# Reshaping a nanobody against prephenate dehydratase

The target was prephenate dehydratase from Pseudomonadota: MVLAKRNNSDEIKTVATHPAPQSLVAHQYDKIFANSNADAAVLCKAERADACITTLVAAKRYELNIVKKFGQVPMAFLLHSLKSAHHEAI

The starting nanobody, numbered sequentially like the target, was: QVQLQESGGGLVQPGGSLTLSCAASGYTSSIFAMGWFRQAPGKENEGVAAIYSRNNFKTYADSVKGRFTISRDNAKDTVYLRMNSLKPEDTAIYYCASESNTTYRPGEYDYWGQGTQVTVSS

This is the structural model for those sequences.
Amino acid sequence: MVLAKRNNSDEIKTVATHPAPQSLVAHQYDKIFANSNADAAVLCKAERADACITTLVAAKRYELNIVKKFGQVPMAFLLHSLKSAHHEAI
Amino acid sequence: QVQLQESGGGLVQPGGSLTLSCAASGYTSSIFAMGWFRQAPGKENEGVAAIYSRNNFKTYADSVKGRFTISRDNAKDTVYLRMNSLKPEDTAIYYCASESNTTYRPGEYDYWGQGTQVTVSS
Repeated sequence: MVLAKRNNSDEIKTVATHPAPQSLVAHQYDKIFANSNADAAVLCKAERADACITTLVAAKRYELNIVKKFGQVPMAFLLHSLKSAHHEAI
Repeated sequence: QVQLQESGGGLVQPGGSLTLSCAASGYTSSIFAMGWFRQAPGKENEGVAAIYSRNNFKTYADSVKGRFTISRDNAKDTVYLRMNSLKPEDTAIYYCASESNTTYRPGEYDYWGQGTQVTVSS
């Protein structure tokens, strides 16, 4: 997973993300929810958001600038996200 | 409110070309994106191409990339889908759709045209 933005984008205030990896968005940013990781990259490229949380493949597909790599998402993190959805009202 | 009118559908031979047009009217300043969708008999509705108003960014389905081109004439609020190298599997009803910049649900298209038939057959 990566944080990516347009090459000529302004300051980051909004971040497009699918709900699952949304915890990767730093507290100071407003989230814009996307239907997929690829769609988060589209929202960023289309100027709906200043940046996005997406996959490396999607960021490269849409020629976004990689600001930060979160490395490999641990399987325990994915299971925690599923457990959080179970405990939250989704 | 936005109203969308498609035109340009028809019958064409395999390998042929066709250009669809979608004229937008009403509150067109609210349009964030315009796109083309298609539905073939026995298949799910699929996105074909989209163009975004802020920067003319374009997306394509993998099945049409390199053959179809979406474009826009901002002066006329009209979006075009140029379809080259048409195949029988491109046969479908093609719908124009628009997404509002009010951002209830990014990626959801709020307004739809009536559709125009494209038939690719020998």

Nothing was measured in a lab: every structure and every effect was a computed prediction.

## CDR3 along the target's strand

Step 1 made the swaps T102R/Y104I/R105Y/P106A in the binder's CDR3. Relative to the starting design, the variant was predicted to bind far better, and it became the running best.

Y104 and R105 had made no lasting contact, whereas I104 lay against the target's I32 and F33, and Y105 against F33. A106 kept the proline's contact with target L43, and both I104 and A106 formed backbone-to-backbone hydrogen bonds with F33. R102 only grazed target R48, which gained a hydrogen bond from the backbone of binder T103. Proline has no amide hydrogen to donate, so removing it plausibly let the loop pair with the strand, though no swap was tested alone.

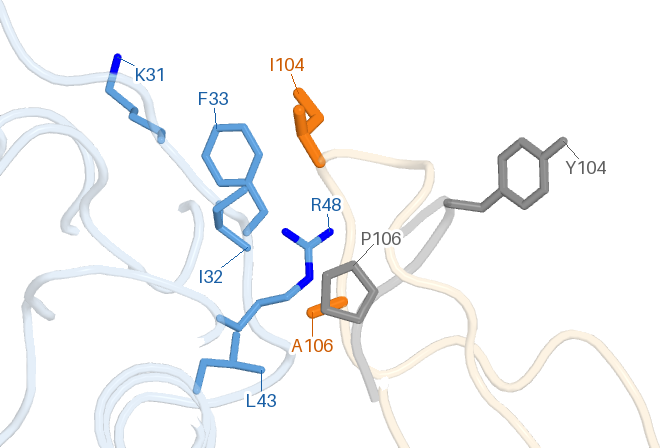
P106A and Y104I beside target K31, I32, F33, L43 and R48, with old side chains gray, new ones orange and target residues blue. Only one of the repeated predictions is pictured each time, with dashes for its possible hydrogen bonds; the text goes by what most predictions agree on, which may be fewer bonds.

## The loops around the target's helix and R48

Step 2 tried Y52F/N101I/R102L/G107N. In this variant, predicted recognition of the target was far poorer, and the swaps were dropped. In CDR2, Y52 had rested on the target's helix at V42 and A46. In CDR3, N101 had engaged target R48, while R102 and G107 had brushed R48 and N35, respectively. The variant could not be placed reliably, so the harmful change could not be identified.

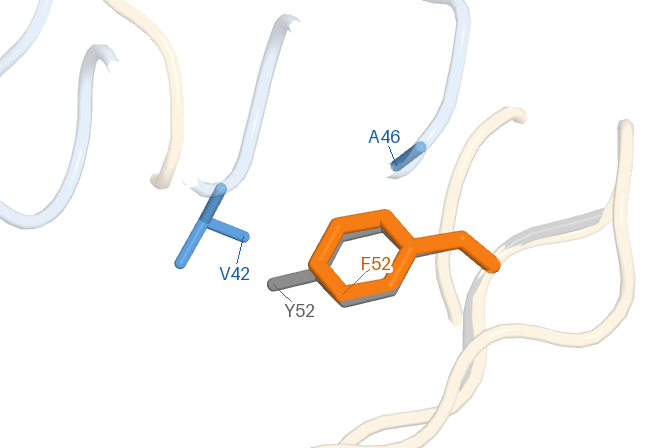
Y52F overlaid on the earlier pose, with target V42 and A46.

Step 3 introduced F32G/N101L/T103S. After these swaps, the binder was expected to hold the target more tightly, and it became the running best. Glycine gave up the contacts of F32, in CDR1, with target L43, A46 and R48. L101 leaned on R48 without the asparagine's backbone hydrogen bond, while S103 kept the threonine's. Binder Y52 reached L43, and R48 gained a salt bridge from E99 and a backbone hydrogen bond from S100. Binder D62 lost its salt bridge to target R61, and I104 left I32. Removing a bulky ring may have let the loops settle around R48, but the credit belonged to the set.

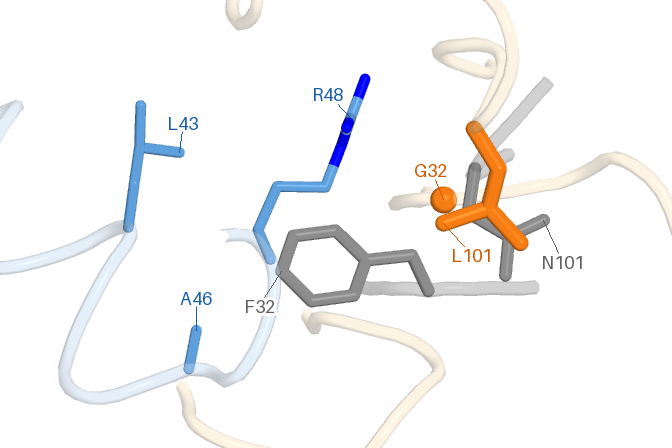
F32G and N101L with target L43, A46 and R48.

Step 4 made the CDR3 swap D110E. In its presence, modelled binding appeared about the same, and the running best kept D110. Neither residue made a stable contact, consistent with a longer side chain of the same charge mattering little away from the interface.

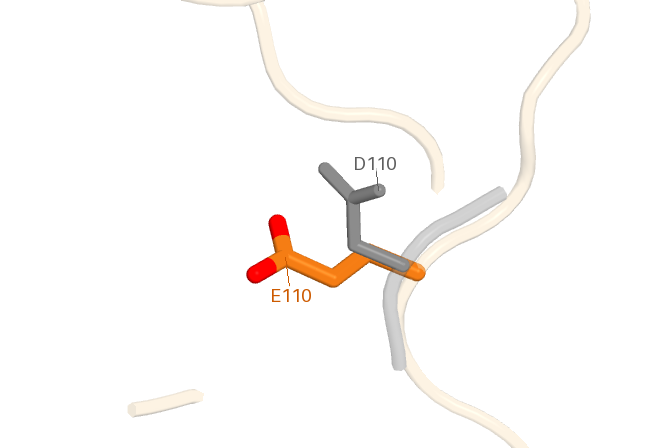
D110E, with no target residue near enough to draw.

Step 5 combined Y52N/R54D/F57Y/I104V. Relative to the running best, this design was predicted to bind far worse and was discarded. In CDR2, Y52 had covered target V42, L43 and A46, R54 had lain against E47, and F57 had spanned V42, K45, A46 and Y62. I104 had paired with target F33. No dependable complex emerged. Losing a ring at 52 and putting a negative charge near E47 were both plausible causes.

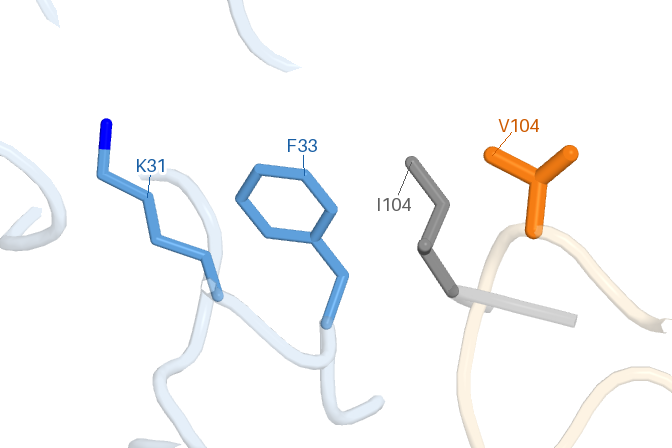
I104V overlaid on the earlier pose, with target K31 and F33.

Step 6 shortened a CDR3 side chain with E99D. In this variant, computed recognition of the target was better, and the swap was carried forward. The salt bridge to target R48 disappeared, as did the hydrogen bond from binder S100 to R48 and the contact of Y52 with L43. Meanwhile, framework F37 met target I90, and the backbone of G107 bonded to target N35. The shorter acid may have let CDR3 sit more comfortably. An exposed salt bridge can be worth little, because both charges must shed water to form it.

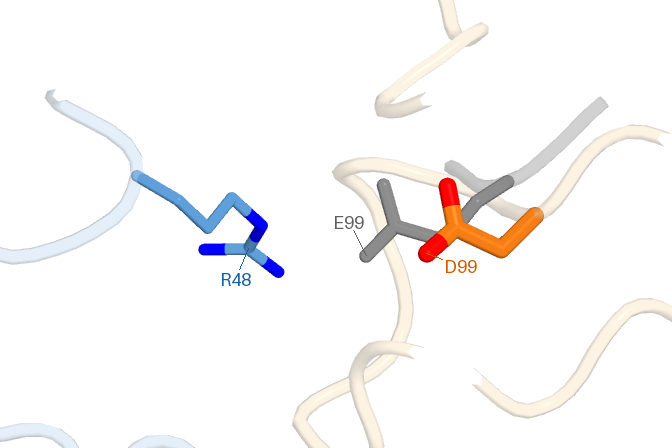
E99D with target R48.

## The CDR2 aromatics

Step 7 tested Y52N alone. After this swap, the binder was predicted to hold on far more loosely than the running best, so Y52 stayed. Tyrosine had covered target V42 and A46, and with asparagine no trustworthy pose was found. These small nonpolar helix residues probably needed a broad ring over them, which a short polar amide could not supply.

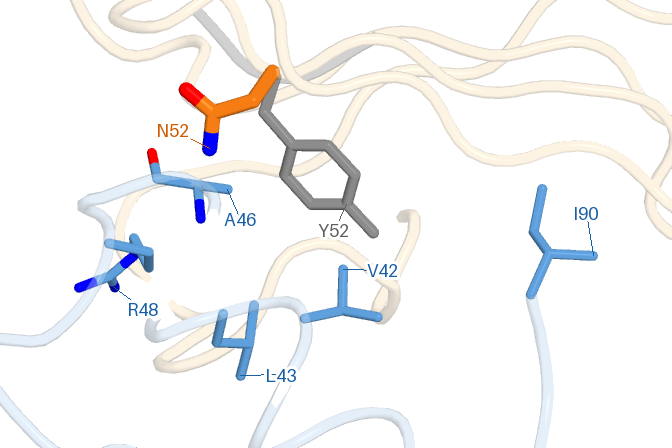
Y52N overlaid on the earlier pose, with target V42, L43, A46, R48 and I90.

Step 8 made Y52F/F57Y/S103A. With these swaps, modelled binding appeared greatly diminished, and none was kept. Both rings still lay on the target's helix, but the binder shifted. Y57 lacked the phenylalanine's contact with target Y62, A103 lost the bond to R48, and binder R54 and F37 left E47 and I90, respectively. New salt bridges, from binder D62 to R61 and D99 to R48, did not compensate. Each swap merely added or removed a hydroxyl, showing that conservative changes could together disturb a pose.

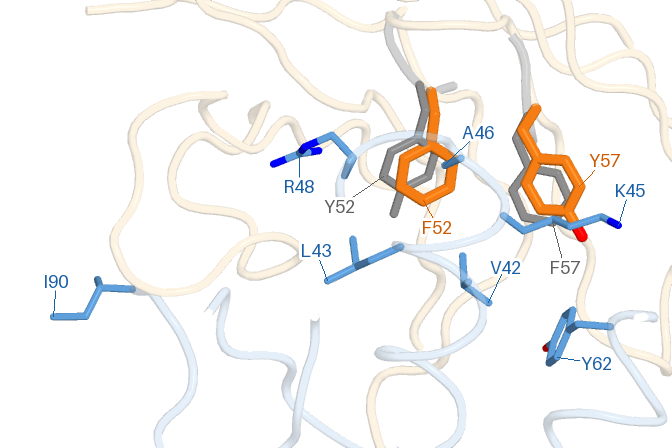
F57Y and Y52F with target V42, L43, K45, A46, R48, Y62 and I90.

Step 9 tried F57V/S103W/I104M. Relative to the running best, the variant was expected to bind far worse and was set aside. It had no credible placement, leaving only the old contacts as clues. Valine may have been too small to replace F57 on the target's helices, and tryptophan too large where S103 had approached R48. The effect of methionine beside target F33 could not be separated out.

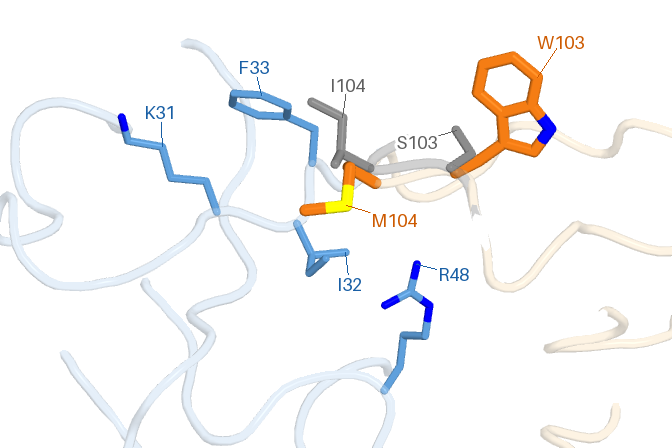
I104M and S103W overlaid on the earlier pose, with target K31, I32, F33 and R48.

## CDR3 beside the target's F33 and L43

Step 10 introduced G32F/I104K/A106P, restoring two starting residues. In this variant, predicted recognition was far poorer, and the running best stood. F32 regained target L43, A46 and R48, and K104 kept the isoleucine's contacts with F33. P106 touched I32, L43 and R48 but lost the backbone bond to F33. Binder L101 no longer leaned on R48, and the links from F37 to I90 and G107 to N35 vanished. Interrupted strand pairing was a likely contributor.

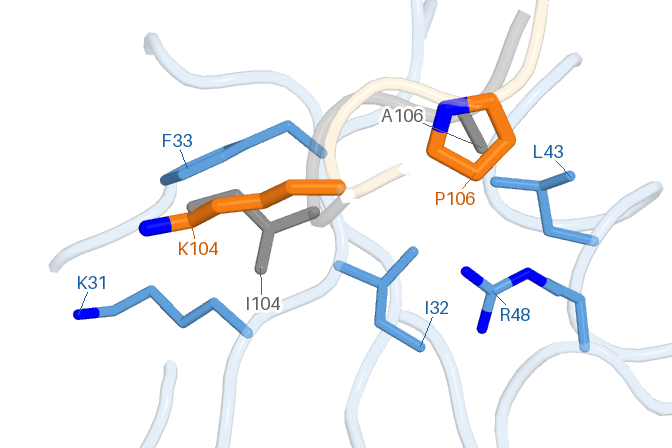
A106P and I104K with target K31, I32, F33, L43 and R48.

Step 11 made only A106S. After it, the binder's computed hold on the target was far looser, and alanine was retained. Serine kept both the backbone bond to target F33 and the contact with L43, so the contacts did not explain the loss. One possibility was the cost of burying a hydroxyl against leucine.

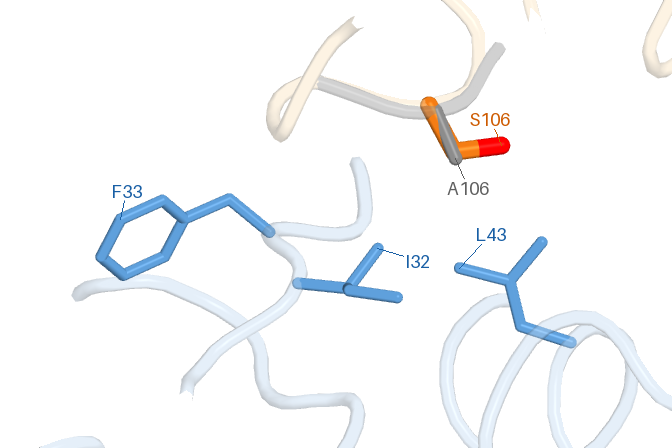
A106S with target I32, F33 and L43.

## Across the helix and strand

Step 12 combined R54K/N55K/F57Q/L101W. In their presence, predicted binding was sharply diminished, and they were rejected. R54 and N55 had hydrogen-bonded to the target's backbone at E47 and K45, respectively. F57 had covered the helical patch, and L101 had lain against R48, with a backbone bond to it in the running best. No reliable pose remained. Lysines may have missed the hydrogen-bond geometry, and glutamine offered less nonpolar surface, but neither idea was tested separately.

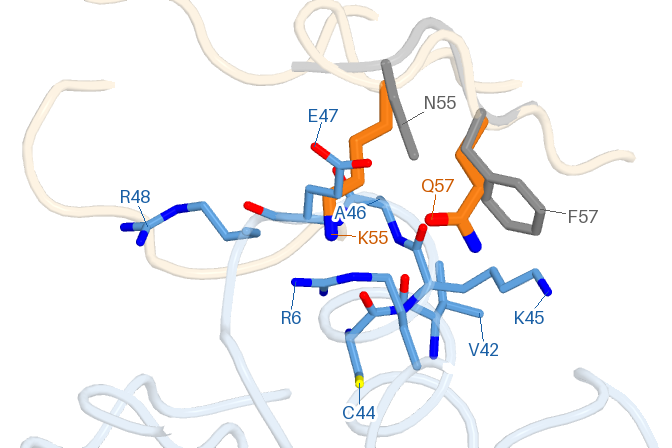
F57Q and N55K overlaid on the earlier pose, with target R6, V42, C44, K45, A46, E47 and R48.

Step 13 made N56G/I104K/Y105R/A106P. Relative to the running best, this design was predicted to bind far worse and was not adopted. Position 56 in CDR2 made no lasting contact either way. K104 kept its backbone bond to target F33 but lost the packing, while R105 still touched that ring. P106 again lacked the bond to F33, echoing step 10. Target R48 also exchanged binder L101 and S103 for D99 and S100, suggesting a wider disturbance of the loop.

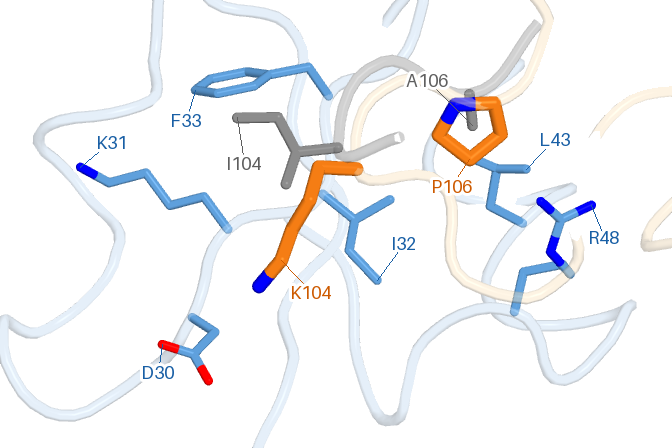
A106P and I104K with target D30, K31, I32, F33, L43 and R48.

Step 14 tried F57L/T59N/Y105T/Y109R. In this variant, modelled recognition was far poorer, and the swaps were left behind. F57 and T59 had shared target V42, Y105 had rested on F33, and Y109 had skimmed I90. The complex could not be modelled with confidence. Stripping aromatic surface from both the helix and strand contacts may have been too costly.

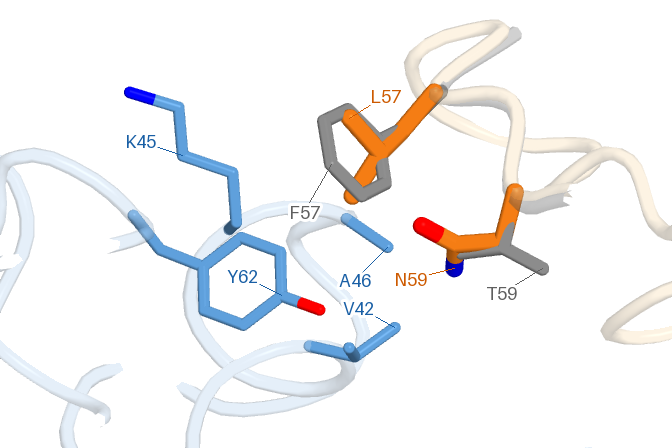
F57L and T59N overlaid on the earlier pose, with target V42, K45, A46 and Y62.

## Side chains in the middle of CDR3

Step 15 tested S103Y. After this swap, the binder was expected to grip far more loosely than the running best, which kept serine. Y103 lost the backbone hydrogen bond to target R48, as did L101. Binder R54 lost its bond to E47 and F37 left I90, although D62 and D99 gained salt bridges to R61 and R48. The large ring probably did not suit the loop shape that presented the backbone to R48.

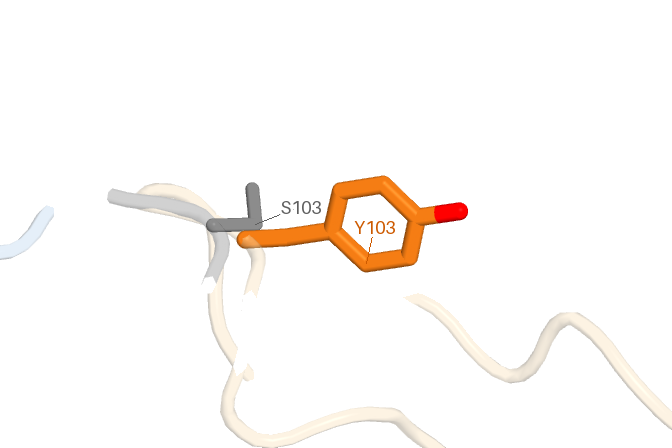
S103Y, with no target residue close enough to show.

Step 16 placed S103K at the same site. In its presence, computed binding appeared greatly reduced, and serine again stayed. Lysine lost the bond to target R48, and binder F37 parted from I90. Charge repulsion may have contributed, but alanine and tyrosine had lost that bond too. Only serine and threonine had kept it, suggesting that a small hydroxyl-bearing residue helped to shape the loop.

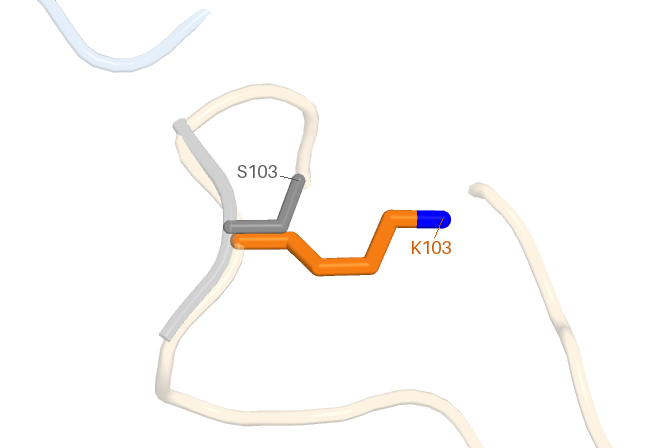
S103K, with no target residue within drawing range.

Step 17 made Y105H. Relative to the running best, the variant was predicted to bind about the same, and tyrosine was retained. Histidine also rested on target F33, suggesting that a smaller flat ring could serve. Binder F37 lost target I90 here at no evident cost, so that contact alone was unlikely to explain the earlier losses.

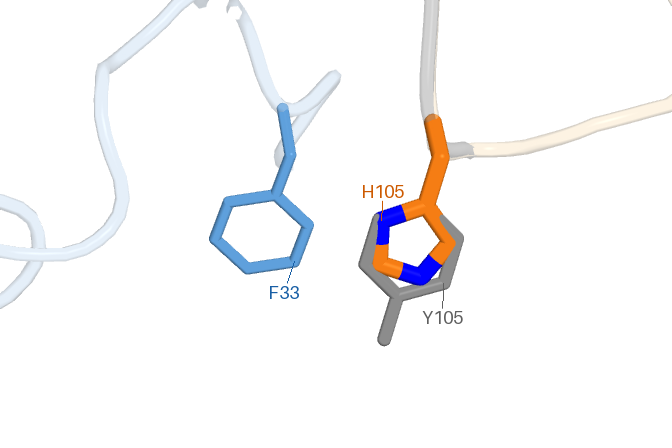
Y105H with target F33.

## The interface as a whole

The best design came from step 6, carried F32G/E99D/N101L/T102R/T103S/Y104I/R105Y/P106A, and was predicted to bind far better than the start, with a confidently modelled interface.

Its sequence was: QVQLQESGGGLVQPGGSLTLSCAASGYTSSIGAMGWFRQAPGKENEGVAAIYSRNNFKTYADSVKGRFTISRDNAKDTVYLRMNSLKPEDTAIYYCASDSLRSIYAGEYDYWGQGTQVTVSS

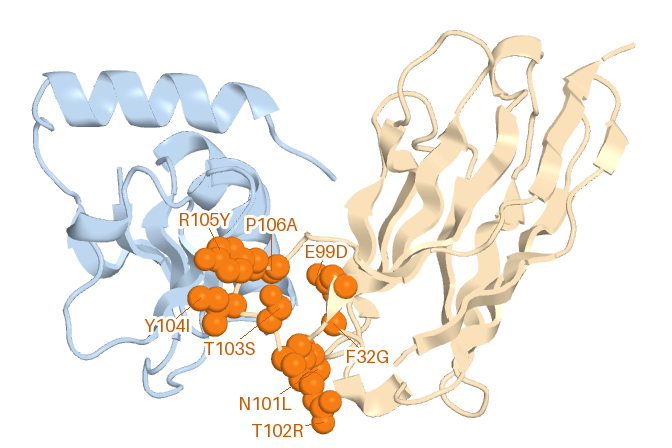
The whole final complex, with the target pale blue, the binder pale orange and side chains that differ from the start as orange spheres.

The predictions favored a CDR3 that paired its backbone with the target's F33 through positions 104 and 106, with isoleucine at 104, a ring such as tyrosine or histidine at 105, and alanine at 106. Beside target R48, they favored a small hydroxyl-bearing residue at 103 and aspartate over glutamate at 99, along with G32 and L101, which were never tested alone. On the target's helices, they favored keeping the aromatic Y52 and F57 over V42 and A46, with R54 and N55 bonding to the nearby backbone. Of these four, only Y52 was probed by itself.

The predictions argued against a short polar residue at 52, bulky residues at 103, and serine at 106. Every combination that replaced F57 or restored P106 also fared badly. Extra salt bridges were a poor guide to predicted affinity, which seemed to depend more on backbone pairing and well-fitted nonpolar surfaces.